User: The target is an AcrR family DNA-binding transcriptional regulator from Streptomyces.

Target sequence: MGRDITGPGVRESRRLRTRHELLHYGLALFEDQGYGGTTIGDIARRAGVSERTFFRYFASKEELVLQPLQELTELFLAEAERRPAHEPPLTALHEAGRRVMERAAEGPLETLLASLRLICAEPELRAAQLVRHAEGHQRLATVLARRERTGPGDLRPGLLVGAYAMASILATQSWNRHSDGSLAALLRCTDDHLRQMPAALAGHWAG

Starting binder: MTKEELLEAIKEFLEFLKEVVKELEEEGNDEYEVIVEYLILQVKDLYEKAEKASEEDVENVEEALEFLKRQYDAVLGN

Backbone model:
Amino acid sequence: MGRDITGPGVRESRRLRTRHELLHYGLALFEDQGYGGTTIGDIARRAGVSERTFFRYFASKEELVLQPLQELTELFLAEAERRPAHEPPLTALHEAGRRVMERAAEGPLETLLASLRLICAEPELRAAQLVRHAEGHQRLATVLARRERTGPGDLRPGLLVGAYAMASILATQSWNRHSDGSLAALLRCTDDHLRQMPAALAGHWAG
Amino acid sequence: MTKEELLEAIKEFLEFLKEVVKELEEEGNDEYEVIVEYLILQVKDLYEKAEKASEEDVENVEEALEFLKRQYDAVLGN
Repeated sequence: MGRDITGPGVRESRRLRTRHELLHYGLALFEDQGYGGTTIGDIARRAGVSERTFFRYFASKEELVLQPLQELTELFLAEAERRPAHEPPLTALHEAGRRVMERAAEGPLETLLASLRLICAEPELRAAQLVRHAEGHQRLATVLARRERTGPGDLRPGLLVGAYAMASILATQSWNRHSDGSLAALLRCTDDHLRQMPAALAGHWAG
Repeated sequence: MTKEELLEAIKEFLEFLKEVVKELEEEGNDEYEVIVEYLILQVKDLYEKAEKASEEDVENVEEALEFLKRQYDAVLGN
């Protein structure tokens, strides 16, 4: 059977495989020969596709690296909105993050971890992810404001999101510099930073 | 404090953070440079909100500024 099945399911599977291969080879090349030293042509050639095919999936090298985190951000926003209404807002964010990372473990985990390593290592990718944090900040603050039914002048949702994001950035950097690079280590670093955040912000550290 | 005093206080903190970034760059401390850059974005956002704030919101903005200062202290003050 040269052509067993044709239809939306088969085309969707091929598109997902091609996208995943570009992501896989792109991230591997960035780590092997450097982000700045890798061209779109290199990635396309390694994946066995044209540069035009690359551009159907990613607008740039930068977008390729940031895509796994962008996908997690969308999942995180949806999960935060769905958390039980009785959960305090920081708890809701923490549990949403844990849930999303559990989902990431069921998928192509290595691409996520490679993206995180590259972002930690490359100044231009750190700067690009910072812009993404700023954009996501407003969306997440809106989710928290809705959950807590706060008014437009209430600054607490935005302040909490900012503190959460900074703790997460610190945790990811600690994970990259001081751990074995595993998902389990990332979860531990994240839990440690978030657990200590309320006391740190309260300002009473015995001096 | 007055709205004008609050706006000036936010500007002062922003300028302080910019000096911290400059020092971190000179020391080659890329890790904390990113953290302070993110805090700068939050302070800039607060300034924009403060410009639009009514007088009854001034206390909320002042409290937010103090929160961001504590966040700085928690990360870099120790």

Reply: All structures and outcomes here are computed rather than measured, with each effect judged by comparing predicted interfaces.

User: The first candidate is Ala64→His, in the binder's third helix, where alanine rests against the target's Leu155 and Leu159. How does it bind compared with the starting design?

Reply: It is predicted to bind far more weakly, so the starting design remains the running best. No reliable binding arrangement emerges, which leaves no new contacts to interpret. A larger, polar ring probably cannot fit where a methyl group meets these leucines.

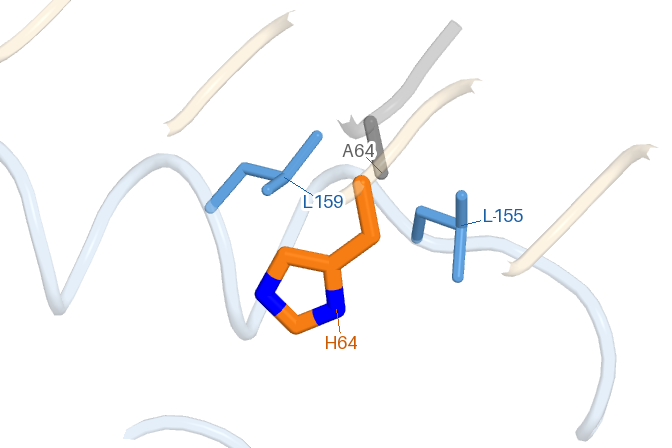
Ala64→His beside the target's Leu155 and Leu159, with the old side chain gray, the new one orange and target residues blue. Here and below, any dashes link polar atoms that lie close in one sampled model; some don't hold up in repeat predictions, and the text doesn't count them.

User: Leu41, in the binder's second helix, touches the target's Leu130. Should I prioritize Leu41→Trp when choosing which binders to make?

Reply: Yes, prioritize it; predicted binding rises, and this becomes the running best. Tryptophan trades Leu130 for the target's Ala134, His137 and Gln138. Its broad ring likely helps by covering more of the target helix than leucine can reach.

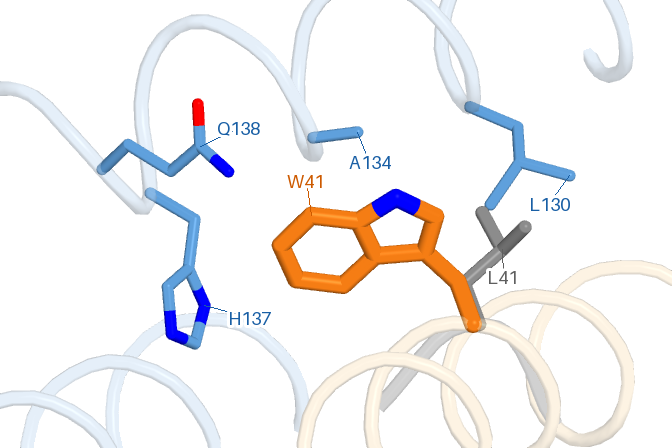
Leu41→Trp with the target's Leu130, Ala134, His137 and Gln138.

User: The binder's Glu37, also in the second helix, grazes the target's Leu130. Is Glu37→Arg worth synthesizing for tighter binding?

Reply: Probably not; predicted binding looks about the same, so Glu37 stays. Arginine lies more fully against Leu130, but a flexible, charged side chain may gain little from that contact.

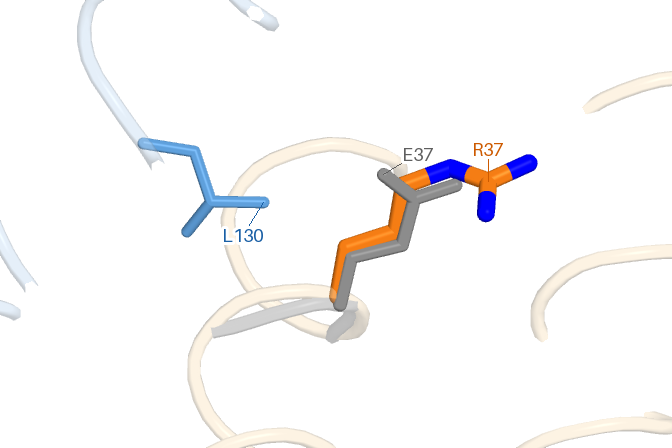
Glu37→Arg next to the target's Leu130.

User: Ile35, in the binder's second helix, contacts the target's Ile169 and Leu170. Describe how Ile35→Ala binds compared with the running best.

Reply: It is predicted to bind far more tightly, and the running best now carries Leu41→Trp + Ile35→Ala. Alanine sits against the target's Met166 and Leu170. Nearby, binder Tyr32 gains contact with target Leu170, binder Val34 reaches target Ile169, and binder Glu31 hydrogen-bonds to target His178. Glu31 gives up its contact and backbone hydrogen bond with target Gln173, and binder Gln42 leaves target His137. The smaller side chain plausibly lets this end of the helix settle better against the target.

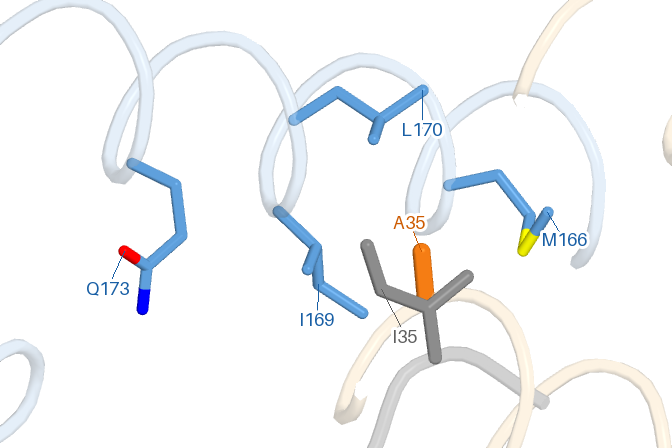
Ile35→Ala with the target's Met166, Ile169, Leu170 and Gln173.

User: Should I prioritize Leu46→Phe? This leucine, in the binder's second helix, only brushes the target's Leu155.

Reply: No, deprioritize it; predicted binding falls, and Leu46 stays. Phenylalanine still only brushes Leu155, while binder Glu31 gains contact with target Gln173 and binder Val75 with target Met166. These contacts do not explain the decline.

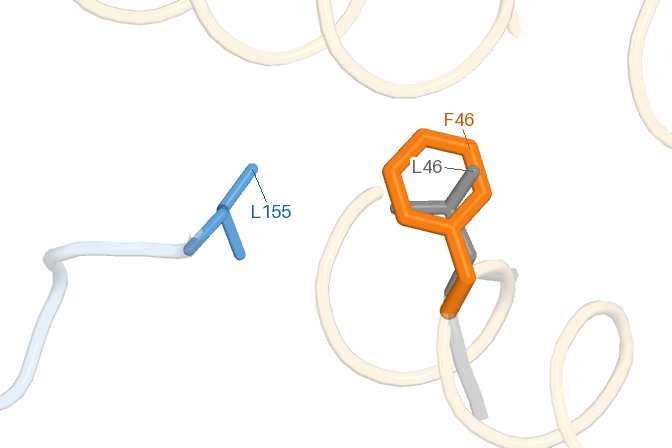
Leu46→Phe near the target's Leu155.

User: Asn60, in the binder's third helix, has marginal contact with the target's Leu155. Is Asn60→Gln worth making for tighter binding?

Reply: Probably not; computed binding is essentially unchanged, so Asn60 stays. Glutamine hydrogen-bonds to the backbone of the target's Gly153 and Leu155 and lies against Asp154 and Leu155. Binder Phe67 also reaches target Ala200. The new hydrogen bonds may merely replace bonds to water.

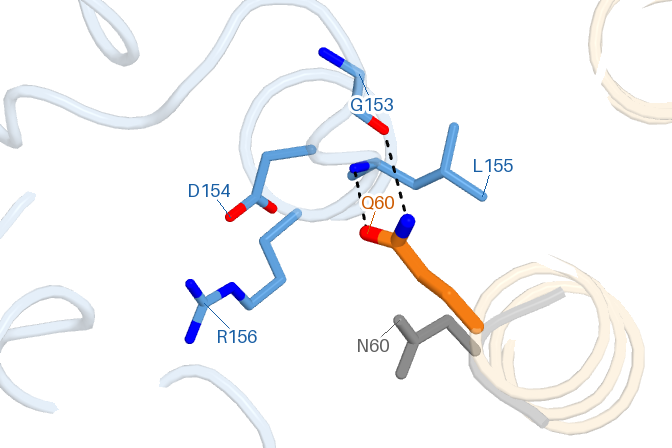
Asn60→Gln with the target's Gly153, Asp154, Leu155 and Arg156.

User: The neighboring binder residue, Val61, also skims the target's Leu155. How does Val61→Tyr compare with the running best?

Reply: It is expected to bind about equally well and is not carried forward. Tyrosine makes fuller contact with Leu155, but perhaps too near the rim of the interface to bury much surface.

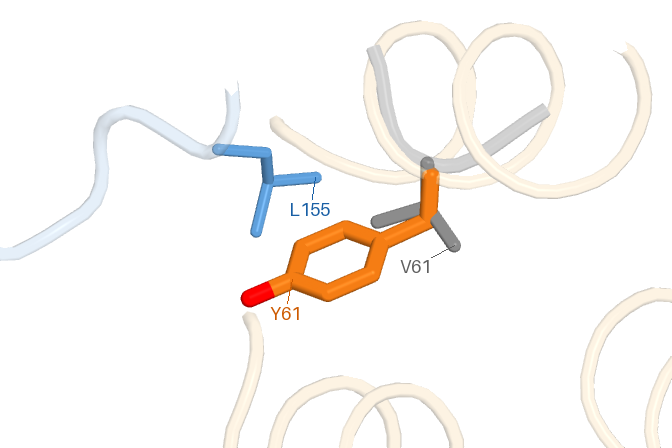
Val61→Tyr beside the target's Leu155.

User: Val75, late in the binder's third helix, leans on the target's Leu170. Does Val75→Ala deserve priority?

Reply: Not particularly; predicted binding holds about level, and Val75 stays. Alanine has only glancing contact with the target's Met166 and Leu170, which suggests that valine's closer contact contributes little.

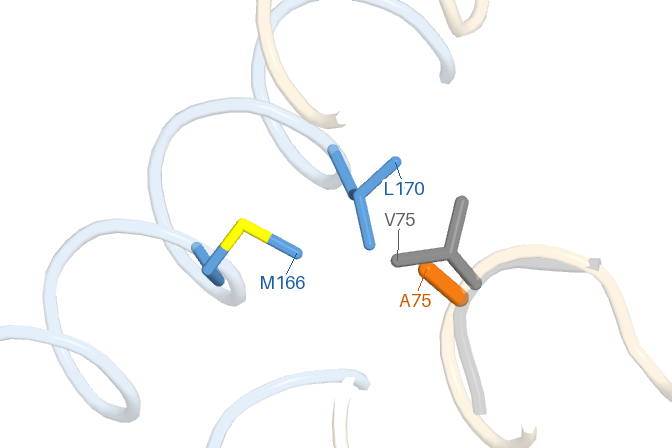
Val75→Ala with the target's Met166 and Leu170.

User: Glu31, in a binder loop, lies against the target's Arg177, forms a salt bridge with it and hydrogen-bonds to target His178. Is Glu31→Leu worth synthesizing if I want tighter binding?

Reply: No, it is predicted to bind worse, so Glu31 stays. Leucine touches the target's Gln173 and Arg177, but its hydrocarbon side chain can form neither the salt bridge nor the hydrogen bond. That loss is the likely cost.

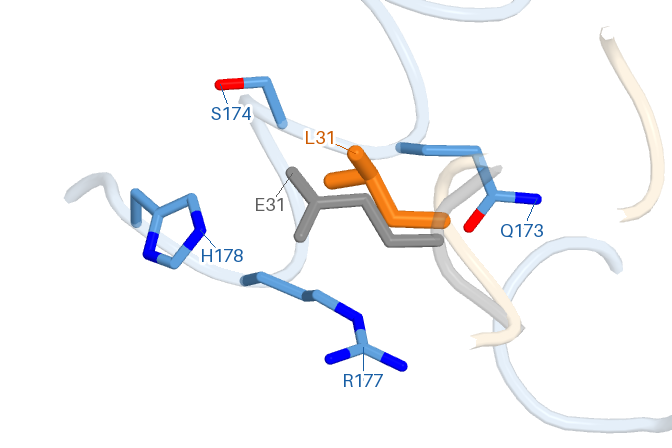
Glu31→Leu with the target's Gln173, Ser174, Arg177 and His178.

User: Back at the binder's Asn60, which just reaches the target's Leu155, how does Asn60→Ala bind relative to the running best?

Reply: Its modelled binding is much the same, and the mutation is set aside. Alanine's contact with Leu155 remains faint, while binder Gln71 picks up target Pro198. The asparagine amide appears dispensable.

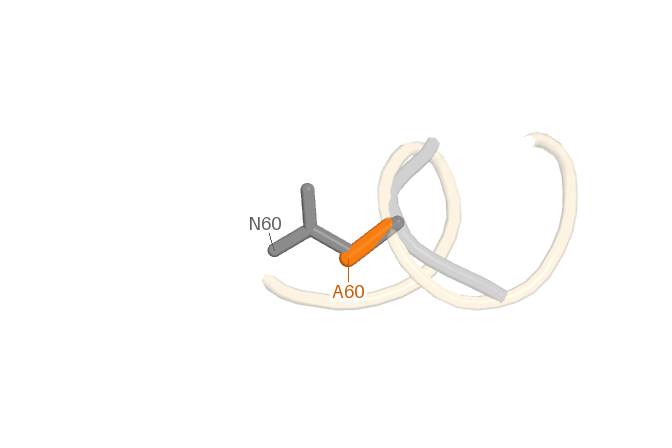
Asn60→Ala, with no target residue near enough to be drawn.

User: Asp45, in the binder's second helix, lightly touches the target's Gln138. Should I prioritize Asp45→Lys?

Reply: There is no particular reason to; predicted binding hardly moves, so Asp45 stays. Lysine touches Gln138 just as lightly, and binder Phe67 loses contact with target Pro198. Reversing the charge probably matters little because neither side chain engages a charged target partner.

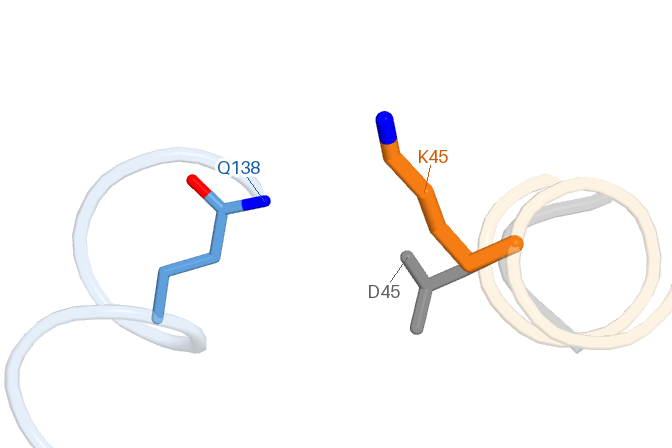
Asp45→Lys near the target's Gln138.

User: Tyr38, in the binder's second helix, contacts the target's Leu130, His133, Gly162, Ala165, Met166 and Ile169, and hydrogen-bonds to its His137. Is Tyr38→Val worth making for tighter binding?

Reply: No, it is predicted to bind far worse, and Tyr38 stays. Valine keeps only His133 and Met166, and the hydrogen bond disappears. Elsewhere, binder Val75 gains target Met166 and binder Phe67 loses target Pro198. Tyrosine seems to anchor the binder between target helices, filling a space that short, branched valine cannot.

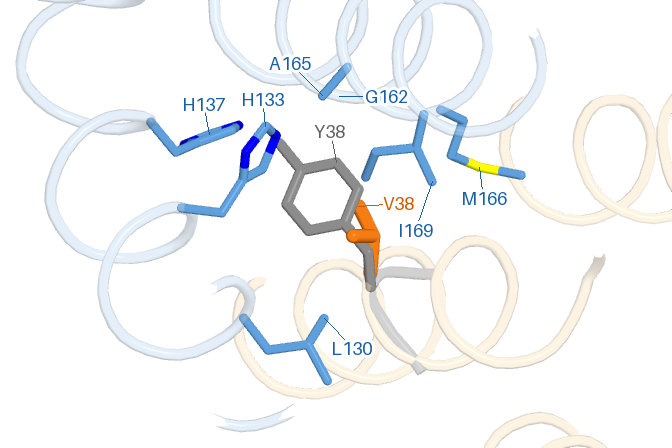
Tyr38→Val amid the target's Leu130, His133, His137, Gly162, Ala165, Met166 and Ile169.

User: Gln71, in the binder's third helix, sits against the target's Ala163. Describe how Gln71→Met binds compared with the running best.

Reply: It is predicted to bind about as the running best does, so Gln71 stays. Methionine keeps Ala163 and adds the target's Gly162, Met166 and Pro198, while binder Phe67 gains target Ala200. Methionine suits such nonpolar surroundings, and the contacts leave the lack of improvement unexplained.

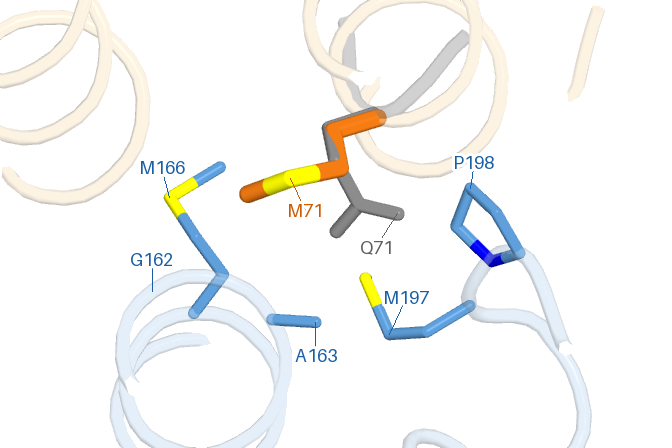
Gln71→Met with the target's Gly162, Ala163, Met166, Met197 and Pro198.

User: Should I prioritize Glu31→Trp? It replaces the binder's loop glutamate, which pairs with the target's Arg177 and hydrogen-bonds to its His178.

Reply: No, deprioritize it; computed binding drops, and Glu31 is kept. Tryptophan spreads over the target's Gln173, Ser174, Arg177 and His178 without the salt bridge or hydrogen bond. Binder Val75 gains target Met166, and binder Phe67 loses target Pro198. Together with the leucine result, this suggests that added surface contact does not replace glutamate's polar interactions.

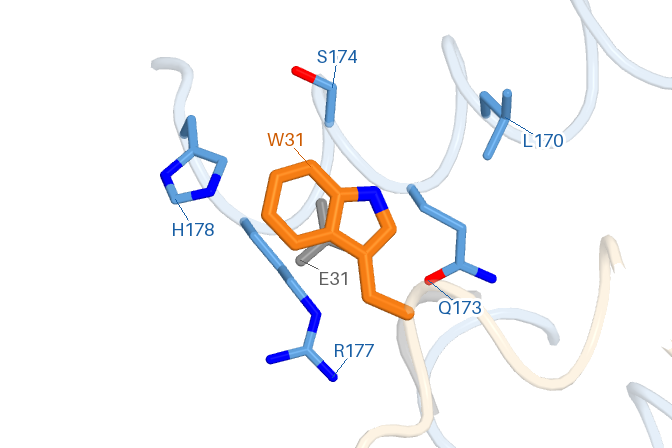
Glu31→Trp with the target's Leu170, Gln173, Ser174, Arg177 and His178.

User: Is Asn60→Ser worth synthesizing for tighter binding? This is again the binder asparagine that grazes the target's Leu155.

Reply: Probably not; expected binding looks unchanged, and Asn60 remains. Serine also grazes Leu155, while binder Phe67 exchanges the target's Pro198 for Ala200. With glutamine, alanine and serine all about neutral, this position appears tolerant.

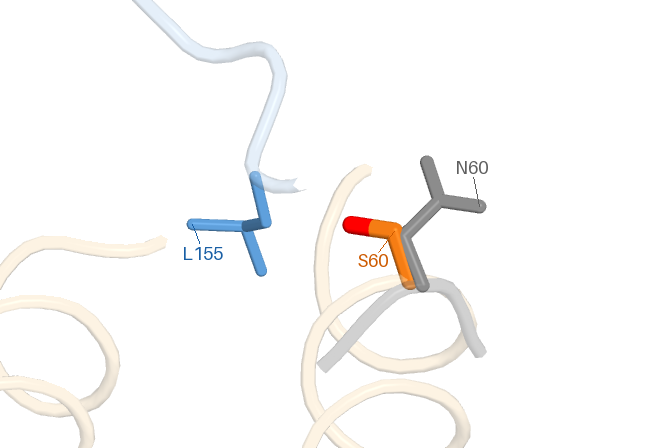
Asn60→Ser near the target's Leu155.

User: The binder's Asp45 makes only slight contact with the target's Gln138. How does Asp45→Asn compare with the running best?

Reply: It is predicted to bind about the same, so the running best stands. Asparagine has no persistent contact with the target. As with lysine, the charge here seems to matter little.

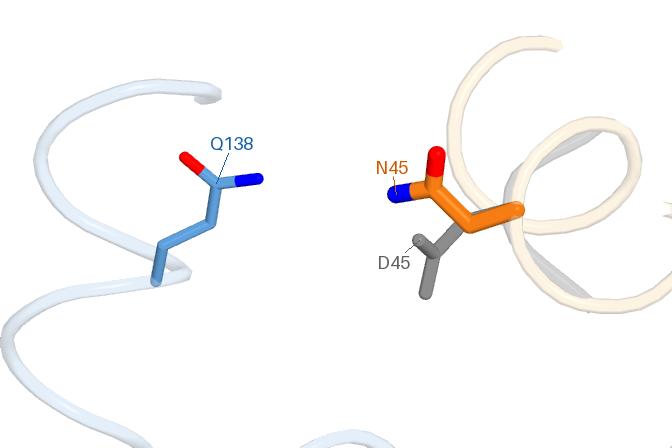
Asp45→Asn with the target's Gln138.

User: Which design is best overall?

Reply: It is Leu41→Trp + Ile35→Ala, which has a confidently modelled interface and is predicted to bind far better than the starting design.

Final binder: MTKEELLEAIKEFLEFLKEVVKELEEEGNDEYEVAVEYLIWQVKDLYEKAEKASEEDVENVEEALEFLKRQYDAVLGN

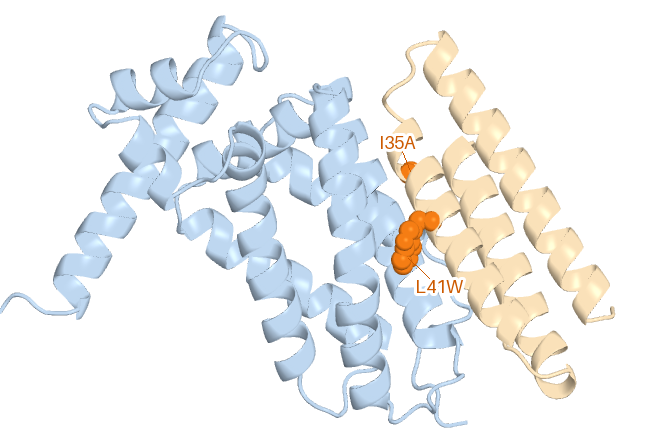
The whole final complex, with the target pale blue, the binder pale orange and the side chains from Leu41→Trp + Ile35→Ala as orange spheres.

User: What does this target want from a binder?

Reply: The predictions favor a second helix with large aromatic side chains at binder positions 38 and 41 and a small one at 35. Tyr38 fills the space around the target's Leu130, Met166 and Ile169 and hydrogen-bonds to its His137. Trp41 covers the target's Ala134 and His137, and Ala35 fits against its Met166 and Leu170. In the preceding binder loop, they favor acidic Glu31 facing the target's Arg177 and His178. Binder Asp30 and Glu33 also form salt bridges with target Arg126, though no candidate tests them.

On the binder's third helix, the predictions favor keeping small Ala64 against target Leu159, beside the untested hydrophobic contacts of binder Phe67 and Leu68. The mutations tried at binder positions 37, 45, 60, 61, 71 and 75 change predicted binding little, even when they add contacts. The predictions argue against phenylalanine at 46 and hydrophobic replacements for Glu31, and most strongly against histidine at 64 or shrinking Tyr38 to valine.